# Reading a Nanobody Interface: Replacements Against a Bacterial rRNA Methyltransferase

One lysine stands out on this target. It is the only basic residue among the helices of the binding site, and an acidic glutamate sits about one helical turn further along. Beyond this charged pair lies a greasier surface of leucine, isoleucine and alanine, edged by asparagines and a loop. A binder here has to satisfy both characters.

The target is the bacterial enzyme 16S rRNA (uracil(1498)-N(3))-methyltransferase, possibly a single domain of it. The binder is a nanobody. Every structure and every outcome below is computed; none has been measured. Residues are numbered sequentially along each chain.

Target sequence: MDNTGKIYKAQVMEINKKEISGTVMNIIEKPDAPKYQINLCMALLKKDKFEWVLEKACELGVSEITPIITKHCVKKIDKISERWHKIVREASEQCGRTTLPKINNIVAFKEAMKKYSPGIICYANGQKSINEIELPKVINLYVGPEGDFTDEEISLASQNKIEPVNLGSNILRAETAAIAAMAILNI

Starting nanobody: QVQLVESGGGSVQAGGSLRLSCAASGSTSSIMEMGWFRQAPGKEREGVAALITVVNYPYYADSVKGRFTVSLDNAKNTVYLQMNSLKPEDTALYYCAAHDDISSEFLRGRRGLYWGQGTQVTVSA

In silico complex, binder last:
Amino acid sequence: MDNTGKIYKAQVMEINKKEISGTVMNIIEKPDAPKYQINLCMALLKKDKFEWVLEKACELGVSEITPIITKHCVKKIDKISERWHKIVREASEQCGRTTLPKINNIVAFKEAMKKYSPGIICYANGQKSINEIELPKVINLYVGPEGDFTDEEISLASQNKIEPVNLGSNILRAETAAIAAMAILNI
Amino acid sequence: QVQLVESGGGSVQAGGSLRLSCAASGSTSSIMEMGWFRQAPGKEREGVAALITVVNYPYYADSVKGRFTVSLDNAKNTVYLQMNSLKPEDTALYYCAAHDDISSEFLRGRRGLYWGQGTQVTVSA
């Protein structure tokens, strides 16, 4: 029962020196510092798929989640769900996150462009791969609905310092694109 | 439900090269990540290289970056590890691993990994 307790007490006593204590505290804090601070701007999807993206966003260390409404969204709602907060809380506990990601208010794509920049927007026809661009530490990651973004939406994104990128040559389902993009950025 | 079979291990002098193969069978369409781990005698198992299969995105532990290359043959469900400029400290039992989900913790040995049996790599001075 107390084997873990014995080991931890001995180690704490050995590192109570000011210098050693500072080193241990830095190590503990580093596992919670992701490479990027990501605001996932995720187009609304069918219920089960969107909820799965919420779970994976927690697991992949996303800082904020902003649901967006785009031209090709099938589902259009104007308020976040209490169920979404429950999902984020439970997923964060299961993966051991120290802080919960913030779920921002649902916002239309045009309004998102004004609030949440700079960043990248996943687009199958993007000229650059996600691997080929330099990114700031705080980024907004845009992922489209099942029908992808329109050319007009992509043009608006480019005007707002949100660069179109591809995730490779394959066409991906929306939820797969979100998860793959988050994973690449978290590596 | 996924089986992984490694091959290509053996002995080589320092500076040499080896190529490991890992063939996946069973429910392979569900695999989202594949990669390689190693365990030297008396040490903990450590991640070496991995690949996010759906986007063909490789990534590496710092200790092998620039020397090792992971690649995927989708048609054969086979991942390869090309190991160049081998050093005695690369001596270890090399394991293939796969997961049916994507996570930032793959190379840290997340739970739920499928494992191969391991193949020995020995690098002599």

The lysine is the target's Lys56, and the glutamate is Glu59. In the starting design, the binder's Asp101 forms a salt bridge with Lys56, though it also lies near the like-charged Glu59. Ile102 packs on Ile179 and Ala180 of the target, while its backbone hydrogen-bonds to Lys56. From CDR2, Val55 and Tyr57 cover the greasy surface. Each mutant below is built on the current lead, which at first is this design.

## Ser103Thr, Ser104Pro and Arg110Gly

This mutant makes three replacements in CDR3, and it ranks higher than the current lead, so it becomes the new lead. Ser104 had hydrogen-bonded to the target's Asn186; Pro104 packs on Glu59 and Leu60 instead. Thr103 makes only light contacts. Arg110 had sat near Lys56, and Gly110 makes no steady contact. Relief of that like-charge repulsion may contribute, but the three replacements are not separated.

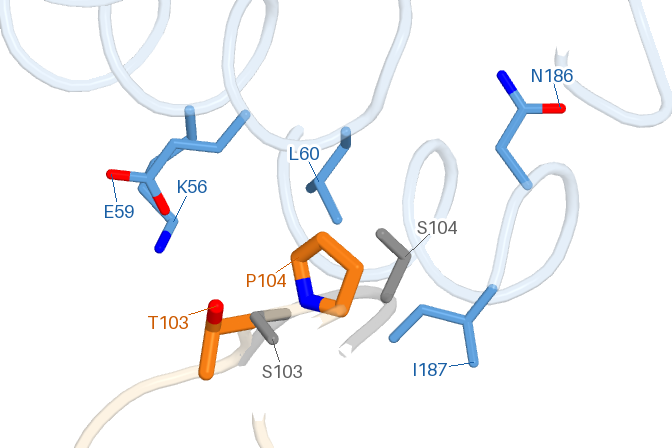
Ser104Pro and Ser103Thr, with old side chains gray, new ones orange, and target residues Lys56, Glu59, Leu60, Asn186 and Ile187 blue. These views use one predicted model apiece and draw its polar contacts as dashes; the text follows the consensus of the predictions, so the two can differ.

## Val54Pro, Asp100Glu and Glu105Tyr

Here one replacement falls in CDR2 and two in CDR3. The mutant is predicted to improve binding and is carried forward. Pro54 keeps the backbone hydrogen bond to the target's Asn170 and adds packing on Thr176. Residue 100 makes no steady contact before or after. Glu105 had none either, whereas Tyr105 packs along the target loop from Ile28 to Pro31 and on Ile187. The added contact is a plausible reason for the gain, though the pose also changes and no single replacement can claim the credit.

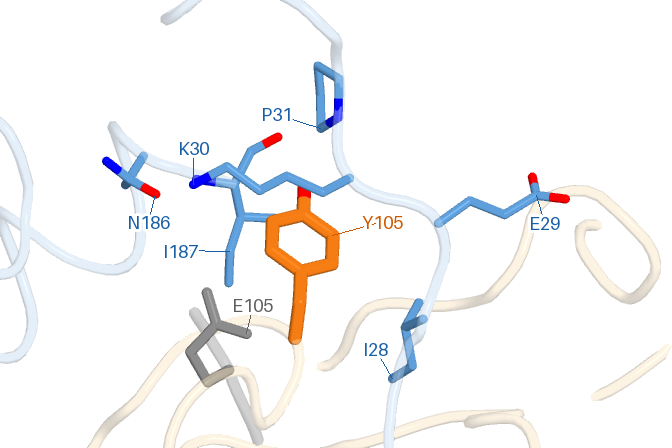
Glu105Tyr, with the old binder laid onto the new pose and target residues Ile28, Glu29, Lys30, Pro31, Asn186 and Ile187.

## Tyr57Asn

This mutant changes one CDR2 residue, and its predicted affinity falls; the current lead stays. Tyr57 packs on the target's Asn131, Ile184 and Ile187. Asn57 gains a hydrogen bond to Asn131 but keeps packing only on Ile184. The likely reason is that a small polar side chain covers less of the greasy surface than an aromatic ring, and one hydrogen bond does not make up for it.

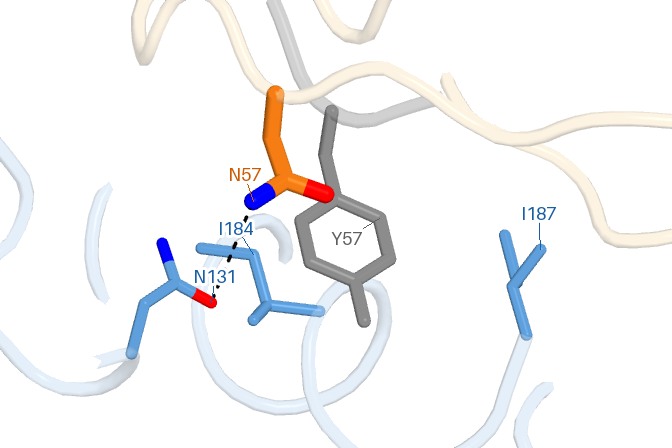
Tyr57Asn beside target residues Asn131, Ile184 and Ile187.

## Tyr57Phe, Tyr105Arg and Gly110Arg

This mutant combines one CDR2 replacement with two in CDR3, and it ranks lower than the current lead, which is kept. Phe57 retains all of Tyr57's packing. Arg105 gives up the loop packing for a salt bridge and hydrogen bond with the target's Asp32. Arg110 finds no steady partner. As the pose shifts, Ile102 loses its backbone hydrogen bond to Lys56 and its packing on Ala180. Those losses may outweigh the new salt bridge, but the replacements remain entangled.

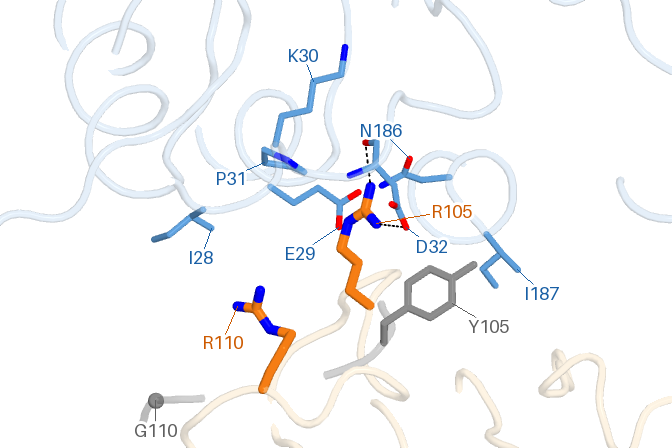
Tyr105Arg and Gly110Arg, with target residues Ile28, Glu29, Lys30, Pro31, Asp32, Asn186 and Ile187.

## Glu33Thr

This mutant changes a single CDR1 residue. It is predicted to stabilize the complex and becomes the new lead. Neither Glu33 nor Thr33 makes a steady target contact, so any benefit must be indirect. The pose shifts: Pro104 now packs on Asn186, while Ile102 loses its backbone hydrogen bond to Lys56. Tyr105 now packs on Lys30 and Leu60 and hydrogen-bonds to Asn186. The contacts do not explain why removing the acidic side chain helps.

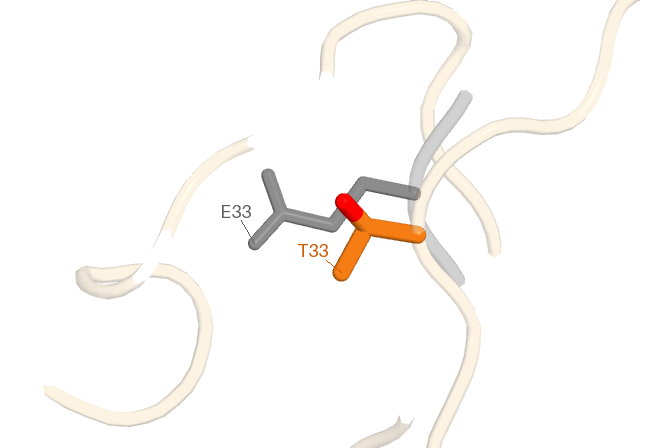
Glu33Thr, with no target residue close enough to be drawn.

## Tyr57Phe, Ile102Phe and Gly110Asp

Three replacements, one in CDR2 and two in CDR3, make up this mutant. It ranks far lower, and the current lead stands. Phe57 again keeps Tyr57's contacts, and Asp110 touches nothing steadily. Phe102 still packs on Ile179 and Ala180 and now reaches Thr176, while Pro54 loses its own packing on Thr176. The bulkier ring at 102 may displace its neighbor, but this mutant cannot isolate that effect.

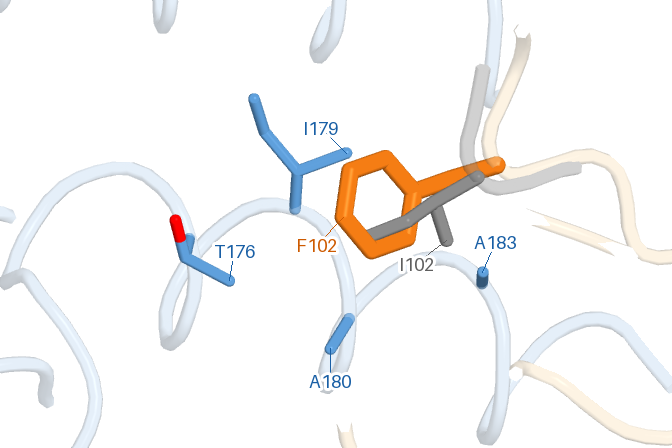
Ile102Phe beside target residues Thr176, Ile179, Ala180 and Ala183.

## Tyr59Arg, Ile102Leu and Arg108Ala

This mutant pairs a CDR2 replacement with two in CDR3, and it is computed to be far less favorable than the current lead, which remains. Tyr59 packs on the target's Ile187 and Ile102 on Ile179 and Ala180; Arg108 has no steady contact. The mutant's placement is too uncertain to read new contacts. A charged arginine beside Ile187 could be a poor match, but the three effects are not separated.

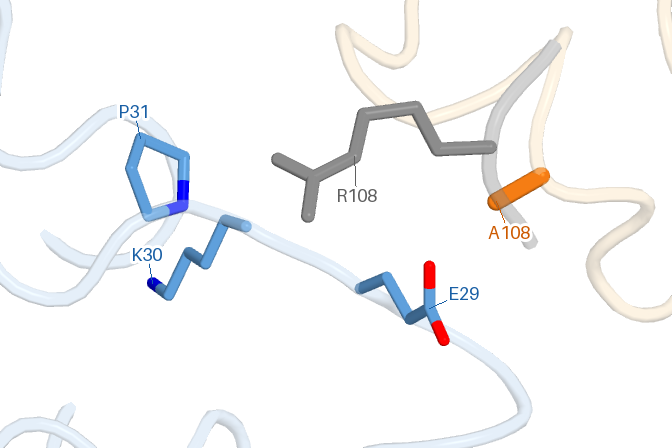
Arg108Ala, with the mutant laid onto the earlier design's pose and target residues Glu29, Lys30 and Pro31.

## Tyr105Lys

This mutant changes only CDR3 residue 105, and it ranks about level with the current lead, which is retained. Tyr105's packing on Lys30 and Leu60 and its hydrogen bond to Asn186 disappear. Lys105 forms a salt bridge with the target's Asp32 instead. The opposite charges probably compensate for the lost contacts.

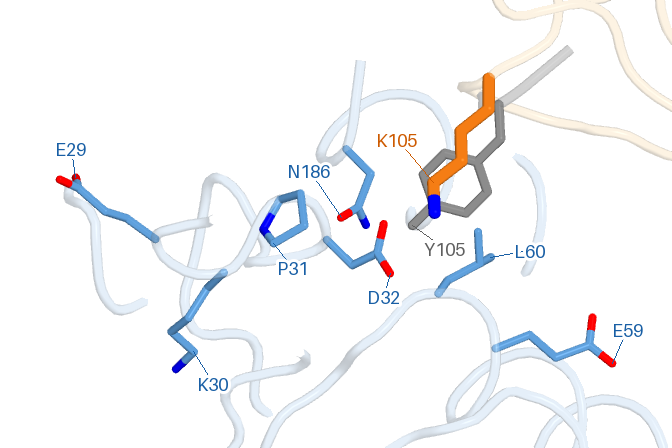
Tyr105Lys, with target residues Glu29, Lys30, Pro31, Asp32, Glu59, Leu60 and Asn186.

## Pro54Val, His99Phe and Tyr105Lys

This mutant joins the same lysine to replacements in CDR2 and CDR3, and its predicted affinity falls sharply; the lead is unchanged. Its pose cannot be trusted, so the new contacts are unknown. Because Tyr105Lys alone is nearly neutral, the loss probably involves Pro54Val, His99Phe or their combination. Pro54 contacts Asn170 and Thr176, while His99 has no steady contact.

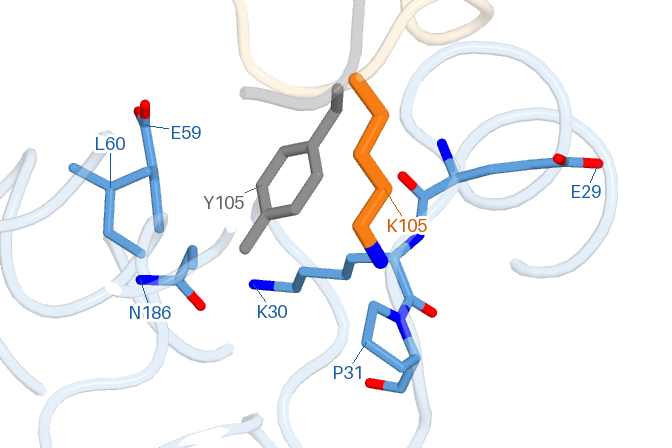
Tyr105Lys, with this mutant laid onto the earlier design's pose and target residues Glu29, Lys30, Pro31, Glu59, Leu60 and Asn186.

## Tyr57Ile, Tyr105Phe and Arg108Glu

One CDR2 and two CDR3 replacements define this mutant, which is predicted to destabilize the complex severely. The current lead stays. No reliable pose emerges. Ile57 replaces an aromatic ring, Phe105 lacks the hydroxyl of tyrosine, and Glu108 reverses a charge that had no steady partner. Any of these could matter, and this mutant alone cannot rank them.

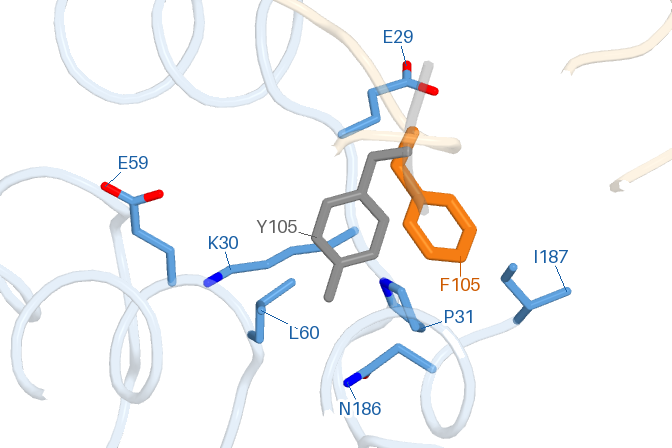
Tyr105Phe, with the mutant laid onto the earlier design's pose and target residues Glu29, Lys30, Pro31, Glu59, Leu60, Asn186 and Ile187.

## Thr53Asn, Arg108Gly and Gly110Tyr

This mutant alters one CDR2 and two CDR3 residues, and it ranks far below the current lead, which is kept. Thr53 only grazes the target's Asn170, and Arg108 and Gly110 have no steady contacts. With the new placement unresolved, the contacts do not explain so large a loss.

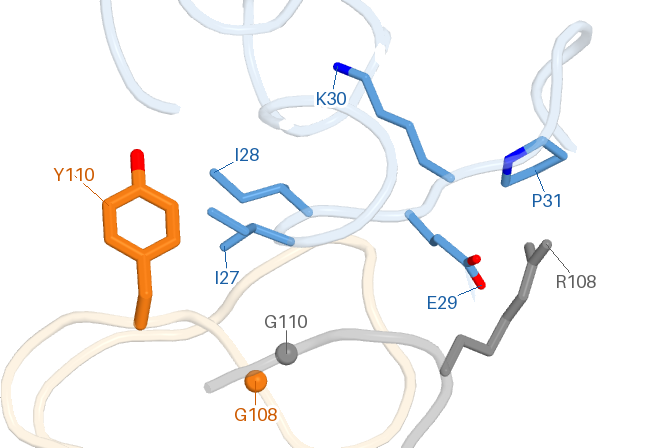
Arg108Gly and Gly110Tyr, with the mutant laid onto the earlier design's pose and target residues Ile27, Ile28, Glu29, Lys30 and Pro31.

## Tyr105Gly, Gly109Arg and Gly110Arg

All three replacements lie in CDR3, and together they are predicted to impair binding badly. The lead does not change. Gly105 loses the packing on Lys30 and Leu60 and the hydrogen bond to Asn186, as expected without a side chain. Neither new arginine finds a steady partner. The lost tyrosine contacts probably contribute, but the arginines' share is unknown.

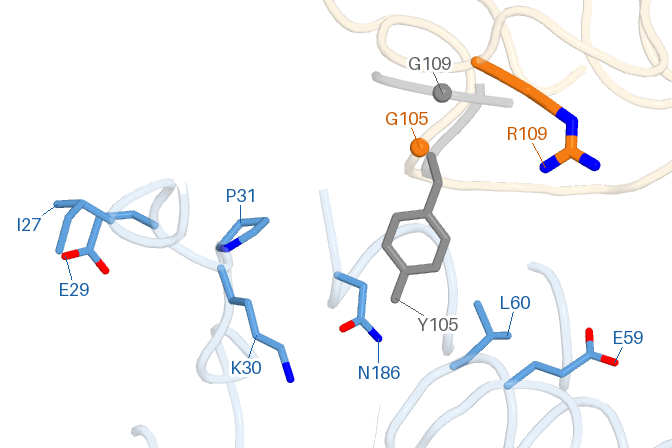
Tyr105Gly and Gly109Arg, with target residues Ile27, Glu29, Lys30, Pro31, Glu59, Leu60 and Asn186.

## Tyr105Phe

This mutant tests one CDR3 replacement by itself, and it ranks far lower than the current lead, which stays. Phenylalanine keeps the aromatic ring but lacks the hydroxyl, so it cannot reproduce the side-chain hydrogen bond to the target's Asn186. That is a likely factor, although the pose is too uncertain to show what replaces it.

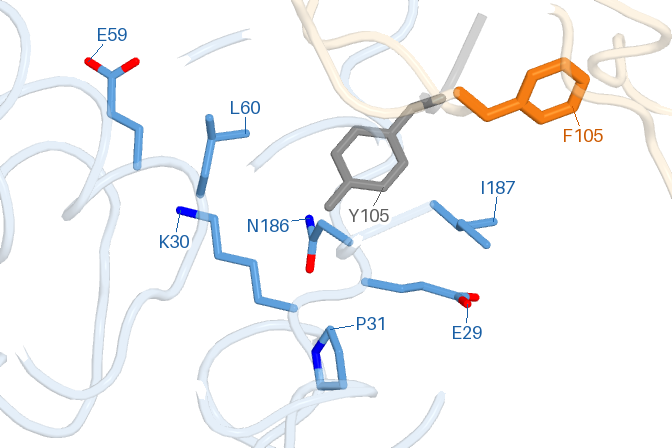
Tyr105Phe, with target residues Glu29, Lys30, Pro31, Glu59, Leu60, Asn186 and Ile187.

## Tyr57Ser

This mutant replaces one CDR2 residue, and it is computed to be much less favorable; the lead is retained. Ser57 packs only on Ile184, losing Asn131 and Ile187. Ile52 and Val55 gain some packing, but Pro104 loses Asn186. As with Asn57, a small polar side chain probably leaves too much of the surface uncovered.

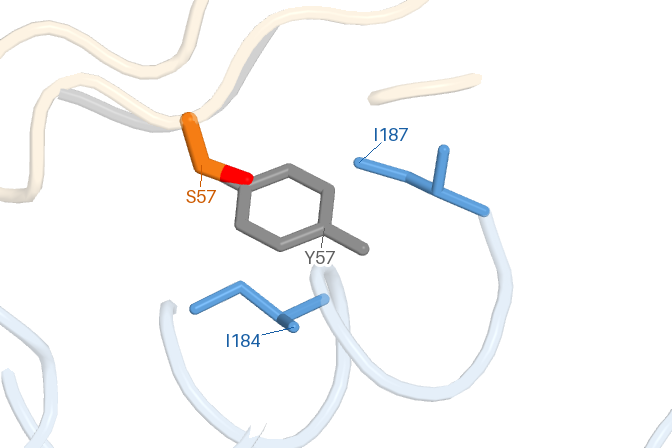
Tyr57Ser, with the old binder laid onto the new pose and target residues Ile184 and Ile187.

## Ile52Val

This mutant trims one CDR2 side chain, and its predicted affinity drops steeply, so the lead holds. Ile52 makes only slight contact with the target's Ala183 and Ile187. Valine is smaller and may fill the space less well, but such light contacts do not account for the size of the loss, and the new pose is unreliable.

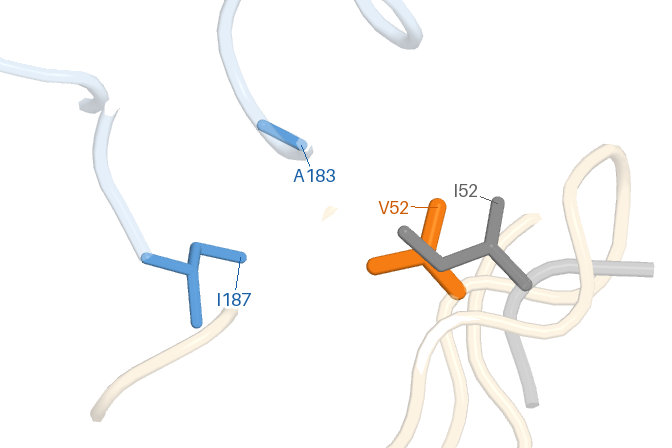
Ile52Val beside target residues Ala183 and Ile187.

## Pro54Ser, Val55Ser and Tyr59Val

This mutant changes three CDR2 residues at once, and it ranks far lower; the current lead remains. Val55 packs on Leu167, Leu172 and Ala180, Pro54 on Thr176, and Tyr59 on Ile187. Polar serine is a poor substitute for valine on a greasy surface, which may explain part of the loss. With no dependable pose, the shares cannot be divided.

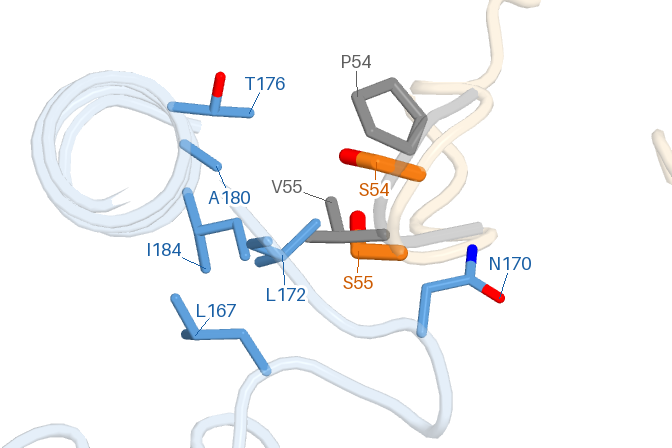
Val55Ser and Pro54Ser, with the mutant laid onto the earlier design's pose and target residues Leu167, Asn170, Leu172, Thr176, Ala180 and Ile184.

## Gly109Ala

This mutant adds a single methyl group in CDR3, and it ranks lower than the current lead, which is kept. Ala109 lightly touches the target's Thr23. The shifted pose restores the Ile102 backbone hydrogen bond to Lys56 and adds Tyr59 packing on Ile28, but Pro104 loses Asn186. The binder's Asp62 also comes near the like-charged Glu29, a possible cost.

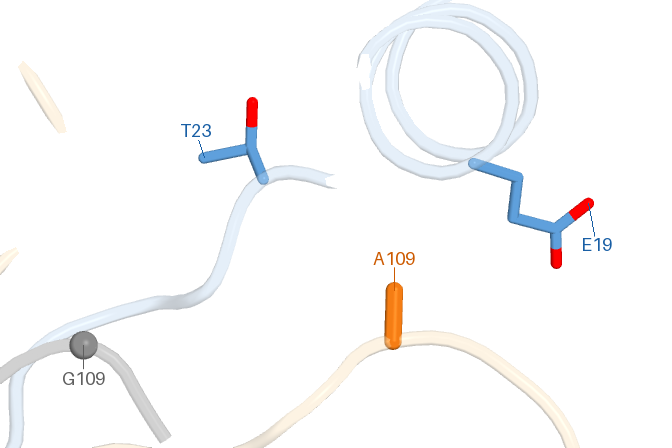
Gly109Ala, with the old binder laid onto the new pose and target residues Glu19 and Thr23.

## The Overall Best Design

The overall best is the Glu33Thr mutant, which also carries Val54Pro, Asp100Glu, Ser103Thr, Ser104Pro, Glu105Tyr and Arg110Gly. It ranks far higher than the starting design, and its predicted interface is confident.

Final nanobody: QVQLVESGGGSVQAGGSLRLSCAASGSTSSIMTMGWFRQAPGKEREGVAALITPVNYPYYADSVKGRFTVSLDNAKNTVYLQMNSLKPEDTALYYCAAHEDITPYFLRGGRGLYWGQGTQVTVSA

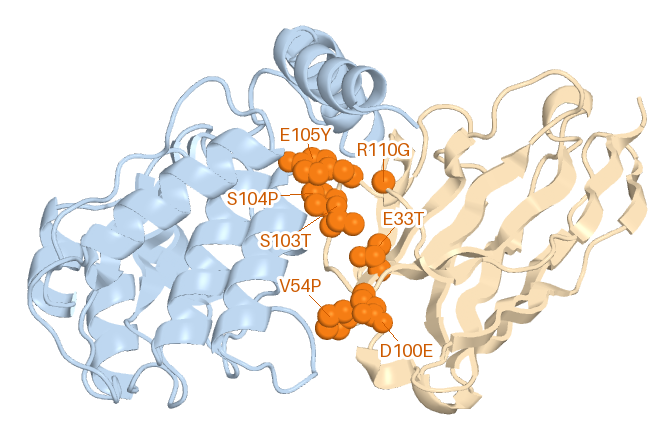
The whole final complex, with the target pale blue, the binder pale orange, and side chains that differ from the start shown as orange spheres.

## What This Target Wants from a Binder

The predictions favor a greasy CDR2 surface joined to a CDR3 that mixes charge, packing and hydrogen bonding. At 57, they favor a broad aromatic side chain: asparagine and serine each lose ground alone. Phenylalanine keeps the contacts but is never tested alone. Val55 suits the patch around Leu167, Leu172 and Ala180, and Pro54 complements Asn170 and Thr176, although evidence against their replacements comes only from combinations. Ile52 is worth keeping, even though its contacts do not show why.

In CDR3, Asp101 answers Lys56 with opposite charge and is never varied. Ile102 fits Ile179 and Ala180; its larger and differently shaped substitutes appear only in losing combinations. Pro104 packs on Leu60, Ala183, Asn186 and Ile187. Position 105 favors a side chain with a polar partner: tyrosine reaches Asn186, lysine reaches Asp32 about equally well, and phenylalanine fares far worse. Gly109 is best left small. At 110, glycine is the safer choice, though its effect is never isolated.

What to avoid, then, is small polar residues at 57, loss of the polar group at 105, and added bulk at 109. Glu33Thr adds a last caution: a residue with no steady target contact can still shift the predicted outcome.